Interviewer: This site on a bacterial ester cyclase is mostly a sheet, with hydrophobic and aromatic side chains lying among glutamates and arginines. A minibinder has to cover the greasy surface while accommodating those charges.

The target sequence is: MTNIERNRAIVTAYVEALNAGEFDRLVALFAPDARIQGVTGAGGLDFAMPIWKQLYEGLNMRLEVQEMVAEGNRVAVRYHEHGRWTGPFLGFSEPTGKTYELVAMEWFELENSRIAGRWGARDGAAQARQLGFPAPAAPVGKTAAAA

The starting binder is: SSSFLSEEQQEEDVQQFRKEMSFFKRVFKKADDEEERERIRRAAQDFFNYFRSQLPNYEFSLSFDGNKLSFSVKKKKS

How do they meet?

Designer: The binder lays two helices against the sheet. The structures and outcomes I describe are all computed predictions, unverified by measurement.

Interviewer: Do the binder substitutions p.Val27Leu and p.Phe51Trp make it stick better?

Designer: No, predicted binding is far worse. Val27, in the first helix, rests against target Val69 and Glu71, and Phe51, in the second, against target Trp119. The variant has no reliable placement. Crowding is plausible, but neither enlargement can be singled out.

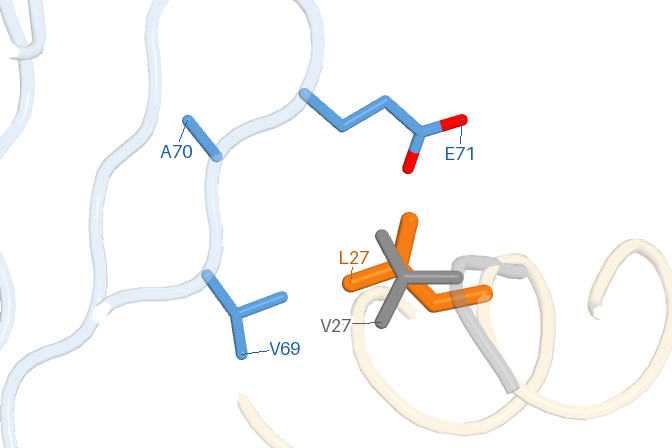
The p.Val27Leu substitution near target Val69 and Glu71, with the old side chain gray, the new one orange and target residues blue. Here and below, any dashes link polar atoms that lie close in one sampled model; a bond that most other predictions lack is treated as absent in the text.

Interviewer: Is p.Phe47Trp with p.Phe51Thr deleterious to binding?

Designer: Yes, severely so in the prediction. In the second helix, Trp47 keeps Phe47's contacts with target Ala76, Met105 and Glu106, but trades target Trp119 for Val77. Thr51 makes no lasting contact, and binder Glu20 and Tyr50 also leave Trp119. Uncovering that ring probably hurts.

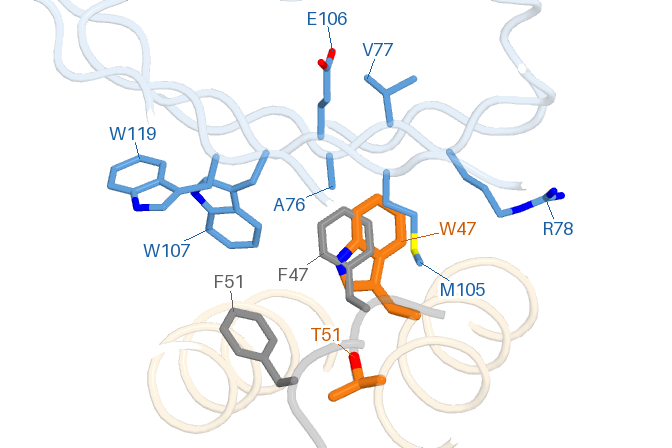
The p.Phe47Trp and p.Phe51Thr substitutions, with target Ala76, Val77, Met105 and Trp119.

Interviewer: What happens if we go with p.Gln16Tyr?

Designer: Predicted binding gets much weaker. Gln16, in the first helix, lies against target Trp119. With tyrosine, the binder cannot be placed with confidence, so perhaps a rigid ring fits poorly there.

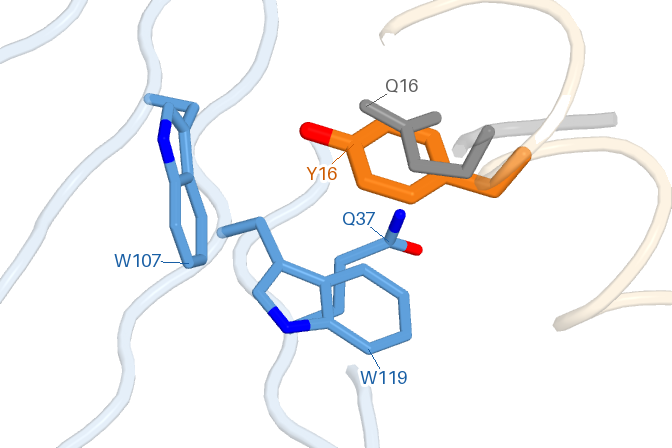
The p.Gln16Tyr substitution beside target Gln37, Trp107 and Trp119.

Interviewer: Does the p.Arg39Ser variant hold on more tightly?

Designer: Seemingly yes, its predicted grip tightens, making it the best design so far. Arg39, in the second helix, leans on target Glu67, whereas serine only grazes it, and binder Phe47 gains target Val77. These contacts don't clearly explain the gain, though a shorter side chain may let the helix settle.

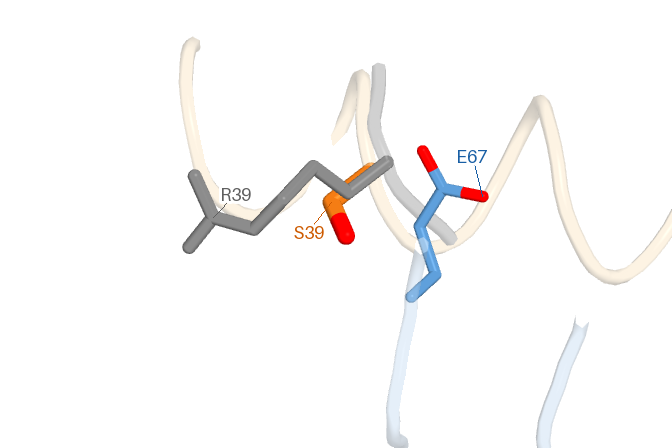
The p.Arg39Ser substitution opposite target Glu67.

Interviewer: Keeping Ser39, do p.Glu20Ile and p.Asp46Met make it stick better?

Designer: Yes, modelled binding improves, and both are carried forward. Ile20, in the first helix, meets target Trp107 and Trp119 as glutamate did. Met46, in the second, stays against target Arg78, Val103 and Met105 but gives up the salt bridge to Arg78. Binder Phe24 gains target Val69, while Phe47 loses target Val77 and Tyr50 loses target Val39. Removing charge from greasy surroundings probably helps, though this trial cannot divide the credit.

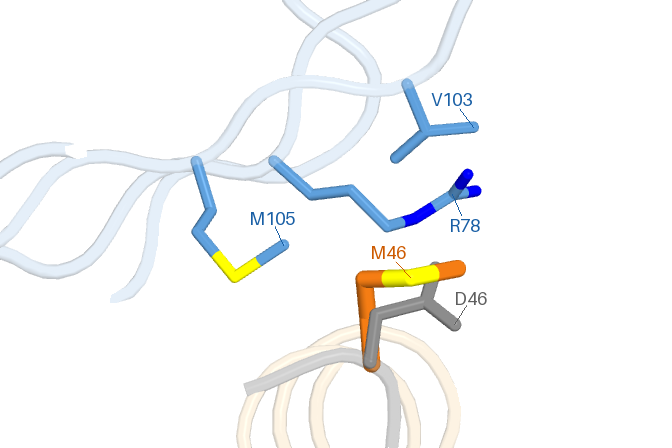
The p.Asp46Met substitution among target Arg78, Val103 and Met105.

Interviewer: Is p.Phe47Glu with p.Tyr50Arg deleterious?

Designer: Yes, it is predicted to be highly deleterious. Both original rings cover target Met105 and Trp119, and the variant finds no dependable position. Charged groups are costly to strip of water, so they probably suit this patch poorly.

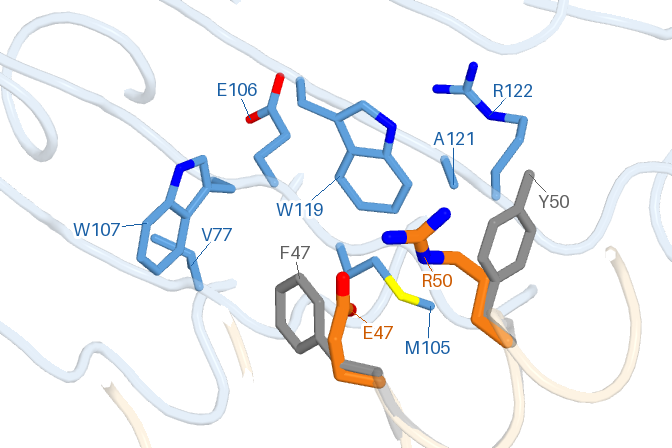
The p.Phe47Glu and p.Tyr50Arg variant laid onto the earlier pose, with target Met105, Trp119 and Ala121.

Interviewer: What happens with p.Ile20Met and p.Phe51Tyr?

Designer: Computed binding weakens greatly. Met20 still reaches target Trp107 and Trp119, but Tyr51 only brushes target Trp119 and Gln37. The binder shifts, bringing its Arg26 against target Glu71. The added hydroxyl may disturb the ring's seating, although methionine could also contribute.

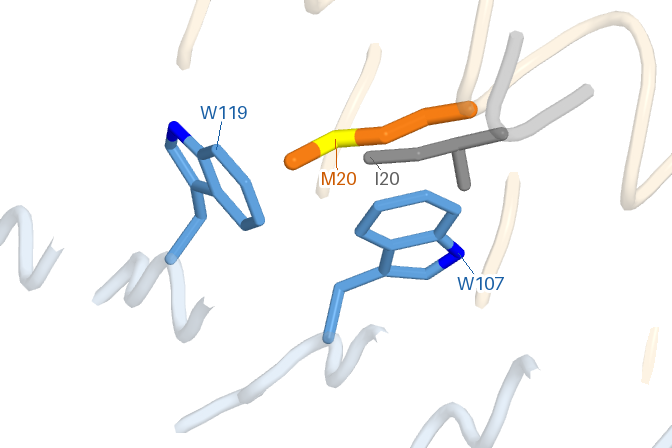
The p.Ile20Met substitution beside target Trp107 and Trp119.

Interviewer: Does a variant with p.Ile20Glu and p.Ser39Arg hold on more tightly?

Designer: Seemingly not; its modelled grip loosens sharply. Arg39 forms a salt bridge with target Glu67, yet the binder shifts. Glu20 loses target Trp119, Phe23 loses target Trp107, and Phe24 loses target Val69, though Gln16 gains target Trp119. The ion pair apparently cannot make up for the lost hydrophobic contact.

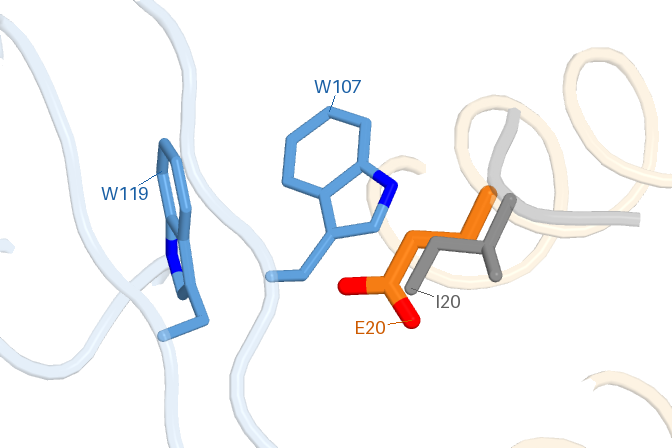
The p.Ile20Glu substitution with target Trp107 and Trp119.

Interviewer: Is p.Asp32Lys with p.Met46Thr deleterious?

Designer: No, it is predicted to be advantageous, and both join the best design so far. Binder position 32 sits in a loop, with no persistent target contact before or after. Thr46 keeps target Arg78 and Met105 but releases Val103, and binder Ser39 gains a hydrogen bond to target Glu67. Compact threonine may fit better, or the loop's charge may matter at a distance.

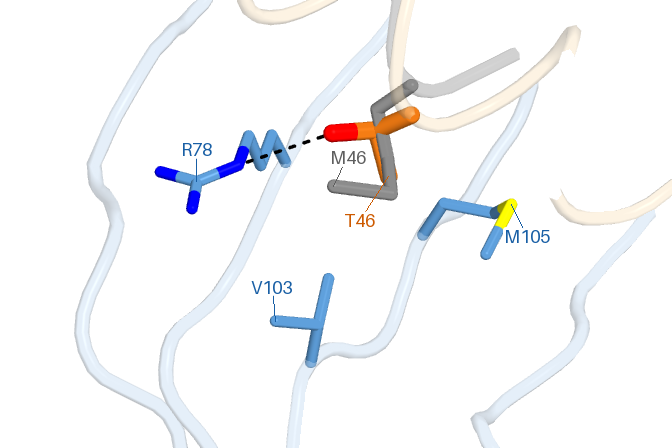
The p.Met46Thr substitution near target Arg78, Val103 and Met105.

Interviewer: Do p.Phe24Leu and p.Thr46Asp make that design stick better?

Designer: No, expected binding is much worse. Leu24, in the first helix, keeps target Val69 but no longer reaches Ala76. Asp46 forms a salt bridge with target Arg78 and exchanges target Met105 for Val103, while binder Phe47 loses target Glu106. Either substitution could be responsible.

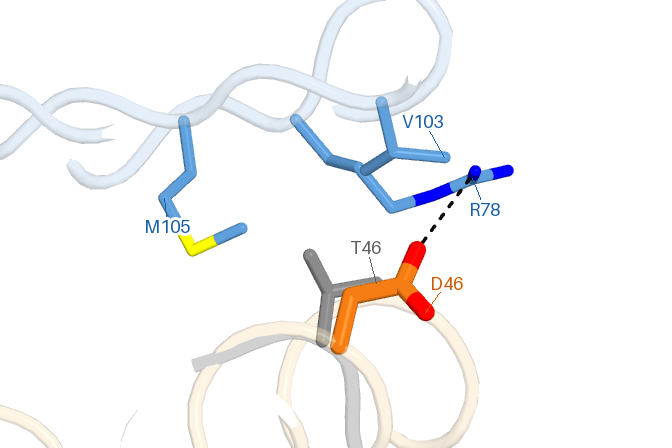
The p.Thr46Asp substitution with target Arg78, Val103 and Met105.

Interviewer: What happens with p.Thr46Asp alone?

Designer: Predicted binding again gets far weaker, so this substitution is damaging by itself. Aspartate makes the same salt bridge to target Arg78 and again leaves target Met105 for Val103. I infer that partly burying a carboxylate here costs more than the ion pair returns.

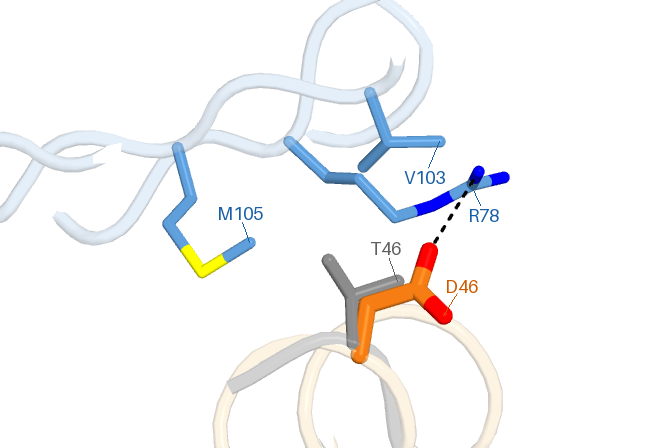
The p.Thr46Asp substitution alone, beside target Arg78, Val103 and Met105.

Interviewer: Does the variant with p.Thr46Asn and p.Tyr50Ile hold on more tightly?

Designer: Seemingly not; its computed grip is far looser. Asn46 keeps threonine's partners. However, Tyr50 spans target Val39, Met105, Trp119 and Ala121, whereas Ile50 reaches only Met105, with binder Gln54 now meeting target Val39. Losing the broad ring is the likelier cause, though it isn't isolated.

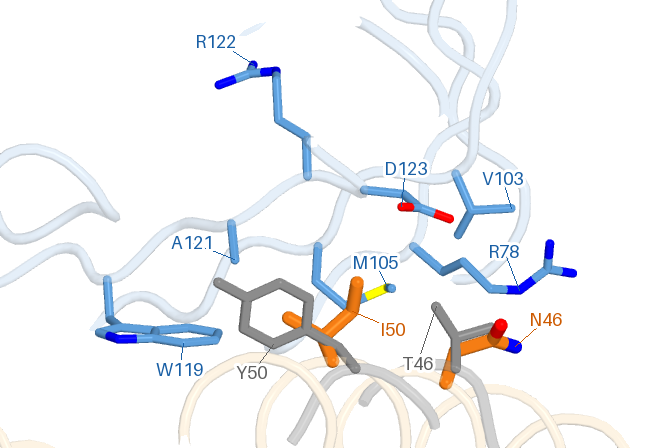
The p.Tyr50Ile and p.Thr46Asn substitutions, with target Arg78, Met105, Trp119 and Ala121.

Interviewer: Do p.Gln16Ile and p.Gln54Leu make the binder stick better?

Designer: No, they make predicted binding far worse. Gln16 contacts target Trp119, and Gln54, in the second helix, skims target Val39. The variant has no trustworthy placement, leaving the cause unclear, but adding hydrophobic groups is evidently not enough.

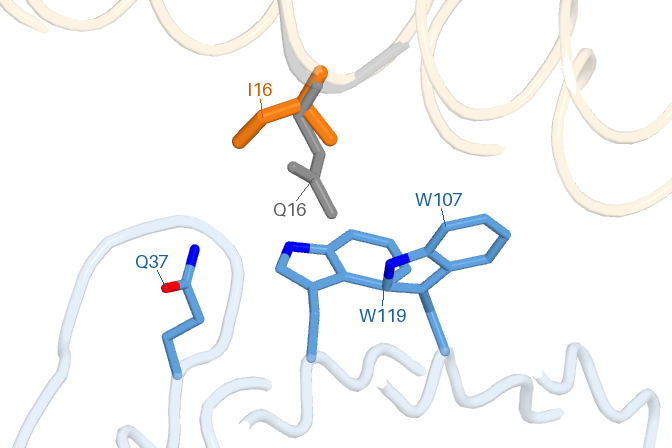
The p.Gln16Ile substitution, with the variant laid onto the earlier pose, near target Gln37, Trp107 and Trp119.

Interviewer: Is p.Val27Tyr deleterious?

Designer: Yes, strongly so in the prediction. Valine nestles against target Val69 and Glu71, while tyrosine leaves the binding arrangement uncertain. Together with the earlier leucine variant, this suggests limited room.

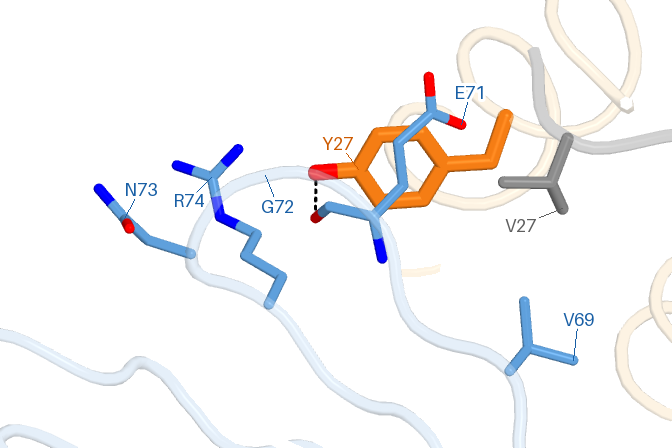
The p.Val27Tyr substitution near target Val69, Glu71 and Arg74.

Interviewer: What happens if we choose p.Phe47Ile?

Designer: Modelled binding gets much weaker. Phe47 lies across target Ala76, Met105, Glu106 and Trp119. The variant sits differently, with Ile47 merely grazing target Gln37, Trp119, Gly120 and Ala121. The flat ring seems to anchor the helix in a way a branched side chain cannot.

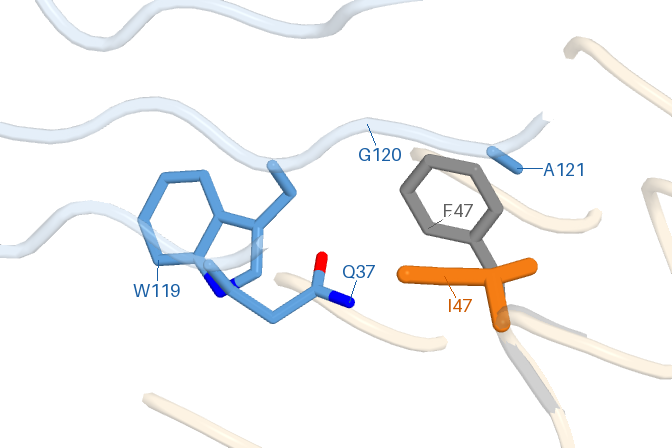
The p.Phe47Ile substitution, with the old binder laid onto the new pose, near target Gln37, Trp119 and Ala121.

Interviewer: Does the p.Lys19His variant hold on more tightly?

Designer: Seemingly not; its predicted grip stays similar, so lysine remains. Lys19, in the first helix, touches target Trp107 and forms a salt bridge with target Glu109. Histidine keeps Trp107, rests against target Arg74, and hydrogen-bonds to Arg74 and Glu109. One polar arrangement apparently compensates for the other.

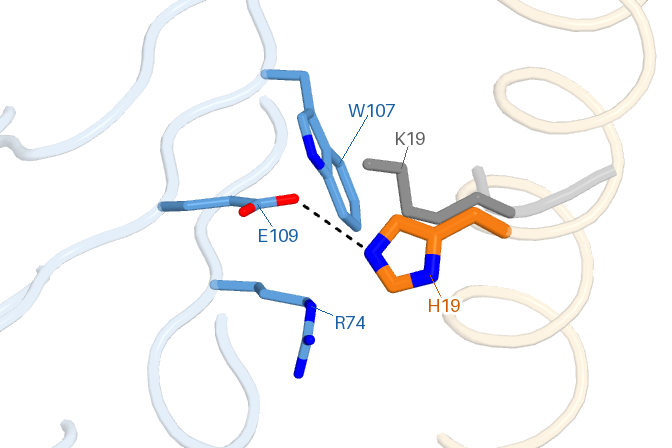
The p.Lys19His substitution among target Arg74, Trp107 and Glu109.

Interviewer: Do p.Phe24Leu and p.Tyr50Ile make it stick better?

Designer: No, computed binding is far worse. Leu24 retains only target Val69, and Ile50 only target Met105. Binder Phe23 also loses target Ala76, and Ser39 loses its hydrogen bond to target Glu67. The smaller side chains probably cover too little, although neither is tried alone.

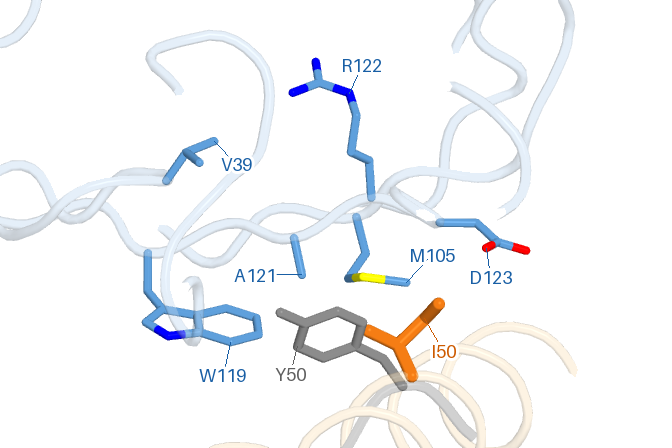
The p.Tyr50Ile substitution with target Val39, Met105, Trp119 and Ala121.

Interviewer: Is p.Ser2Asp with p.Tyr50Trp deleterious?

Designer: No, it is predicted to be about neutral, and neither is kept. Binder position 2, in a loop, has no stable target contact either way. Trp50 covers target Val39, Met105, Trp119 and Ala121 just as tyrosine does, suggesting that another broad aromatic can serve.

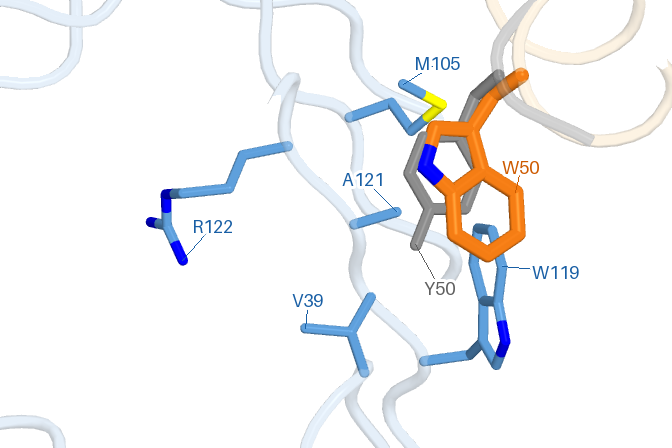
The p.Tyr50Trp substitution with target Val39, Met105, Trp119 and Ala121.

Interviewer: What happens with p.Val27Phe and p.Arg42Asn?

Designer: Expected binding falls steeply. Arg42, in the second helix, forms a salt bridge with target Glu67. The variant docks differently, with Asn42 hydrogen-bonding to target Asp123, and Phe27 leaving target Val69 and Glu71 for the area around target Ala76, Arg78 and Met105. Extra bulk, the missing salt bridge or both may displace it.

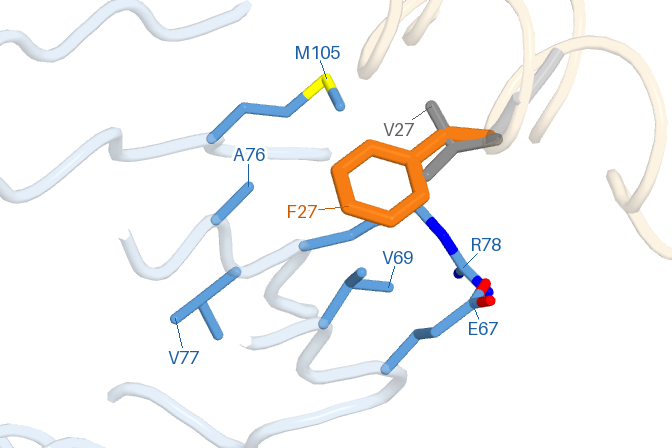
The p.Val27Phe substitution, with the old binder laid onto the new pose, near target Glu67, Ala76, Arg78 and Met105.

Interviewer: Which design comes out best overall?

Designer: The one carrying p.Glu20Ile, p.Asp32Lys, p.Arg39Ser and p.Asp46Thr. It is predicted to bind far better than the start, with a confidently modelled interface.

Its sequence is: SSSFLSEEQQEEDVQQFRKIMSFFKRVFKKAKDEEERESIRRAAQTFFNYFRSQLPNYEFSLSFDGNKLSFSVKKKKS

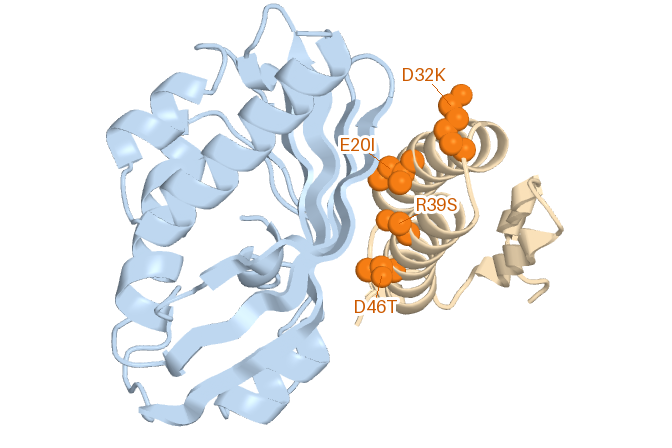
The whole final complex, with the target pale blue, the binder pale orange and side chains that differ from the start as orange spheres.

Interviewer: What does this target want from a binder?

Designer: The predictions favor a closely fitted hydrophobic center. Binder Phe47, Tyr50 and Phe51 cover the patch around target Met105 and Trp119, with tryptophan apparently tolerated at position 50. Ile20 meets the target's Trp107 and Trp119, while Phe23, Phe24 and a small Val27 cover the region around target Val69.

At the rim, they favor polar partners: Lys19 or histidine for target Glu109, Arg26 and Lys30 for target Glu71, and Ser39 and Arg42 for target Glu67. Gln16 is best retained, and uncharged threonine suits binder position 46.

They disfavor variants with bulk at binder position 27, smaller or charged replacements for the central rings, or aspartate at position 46, even when it gains a salt bridge.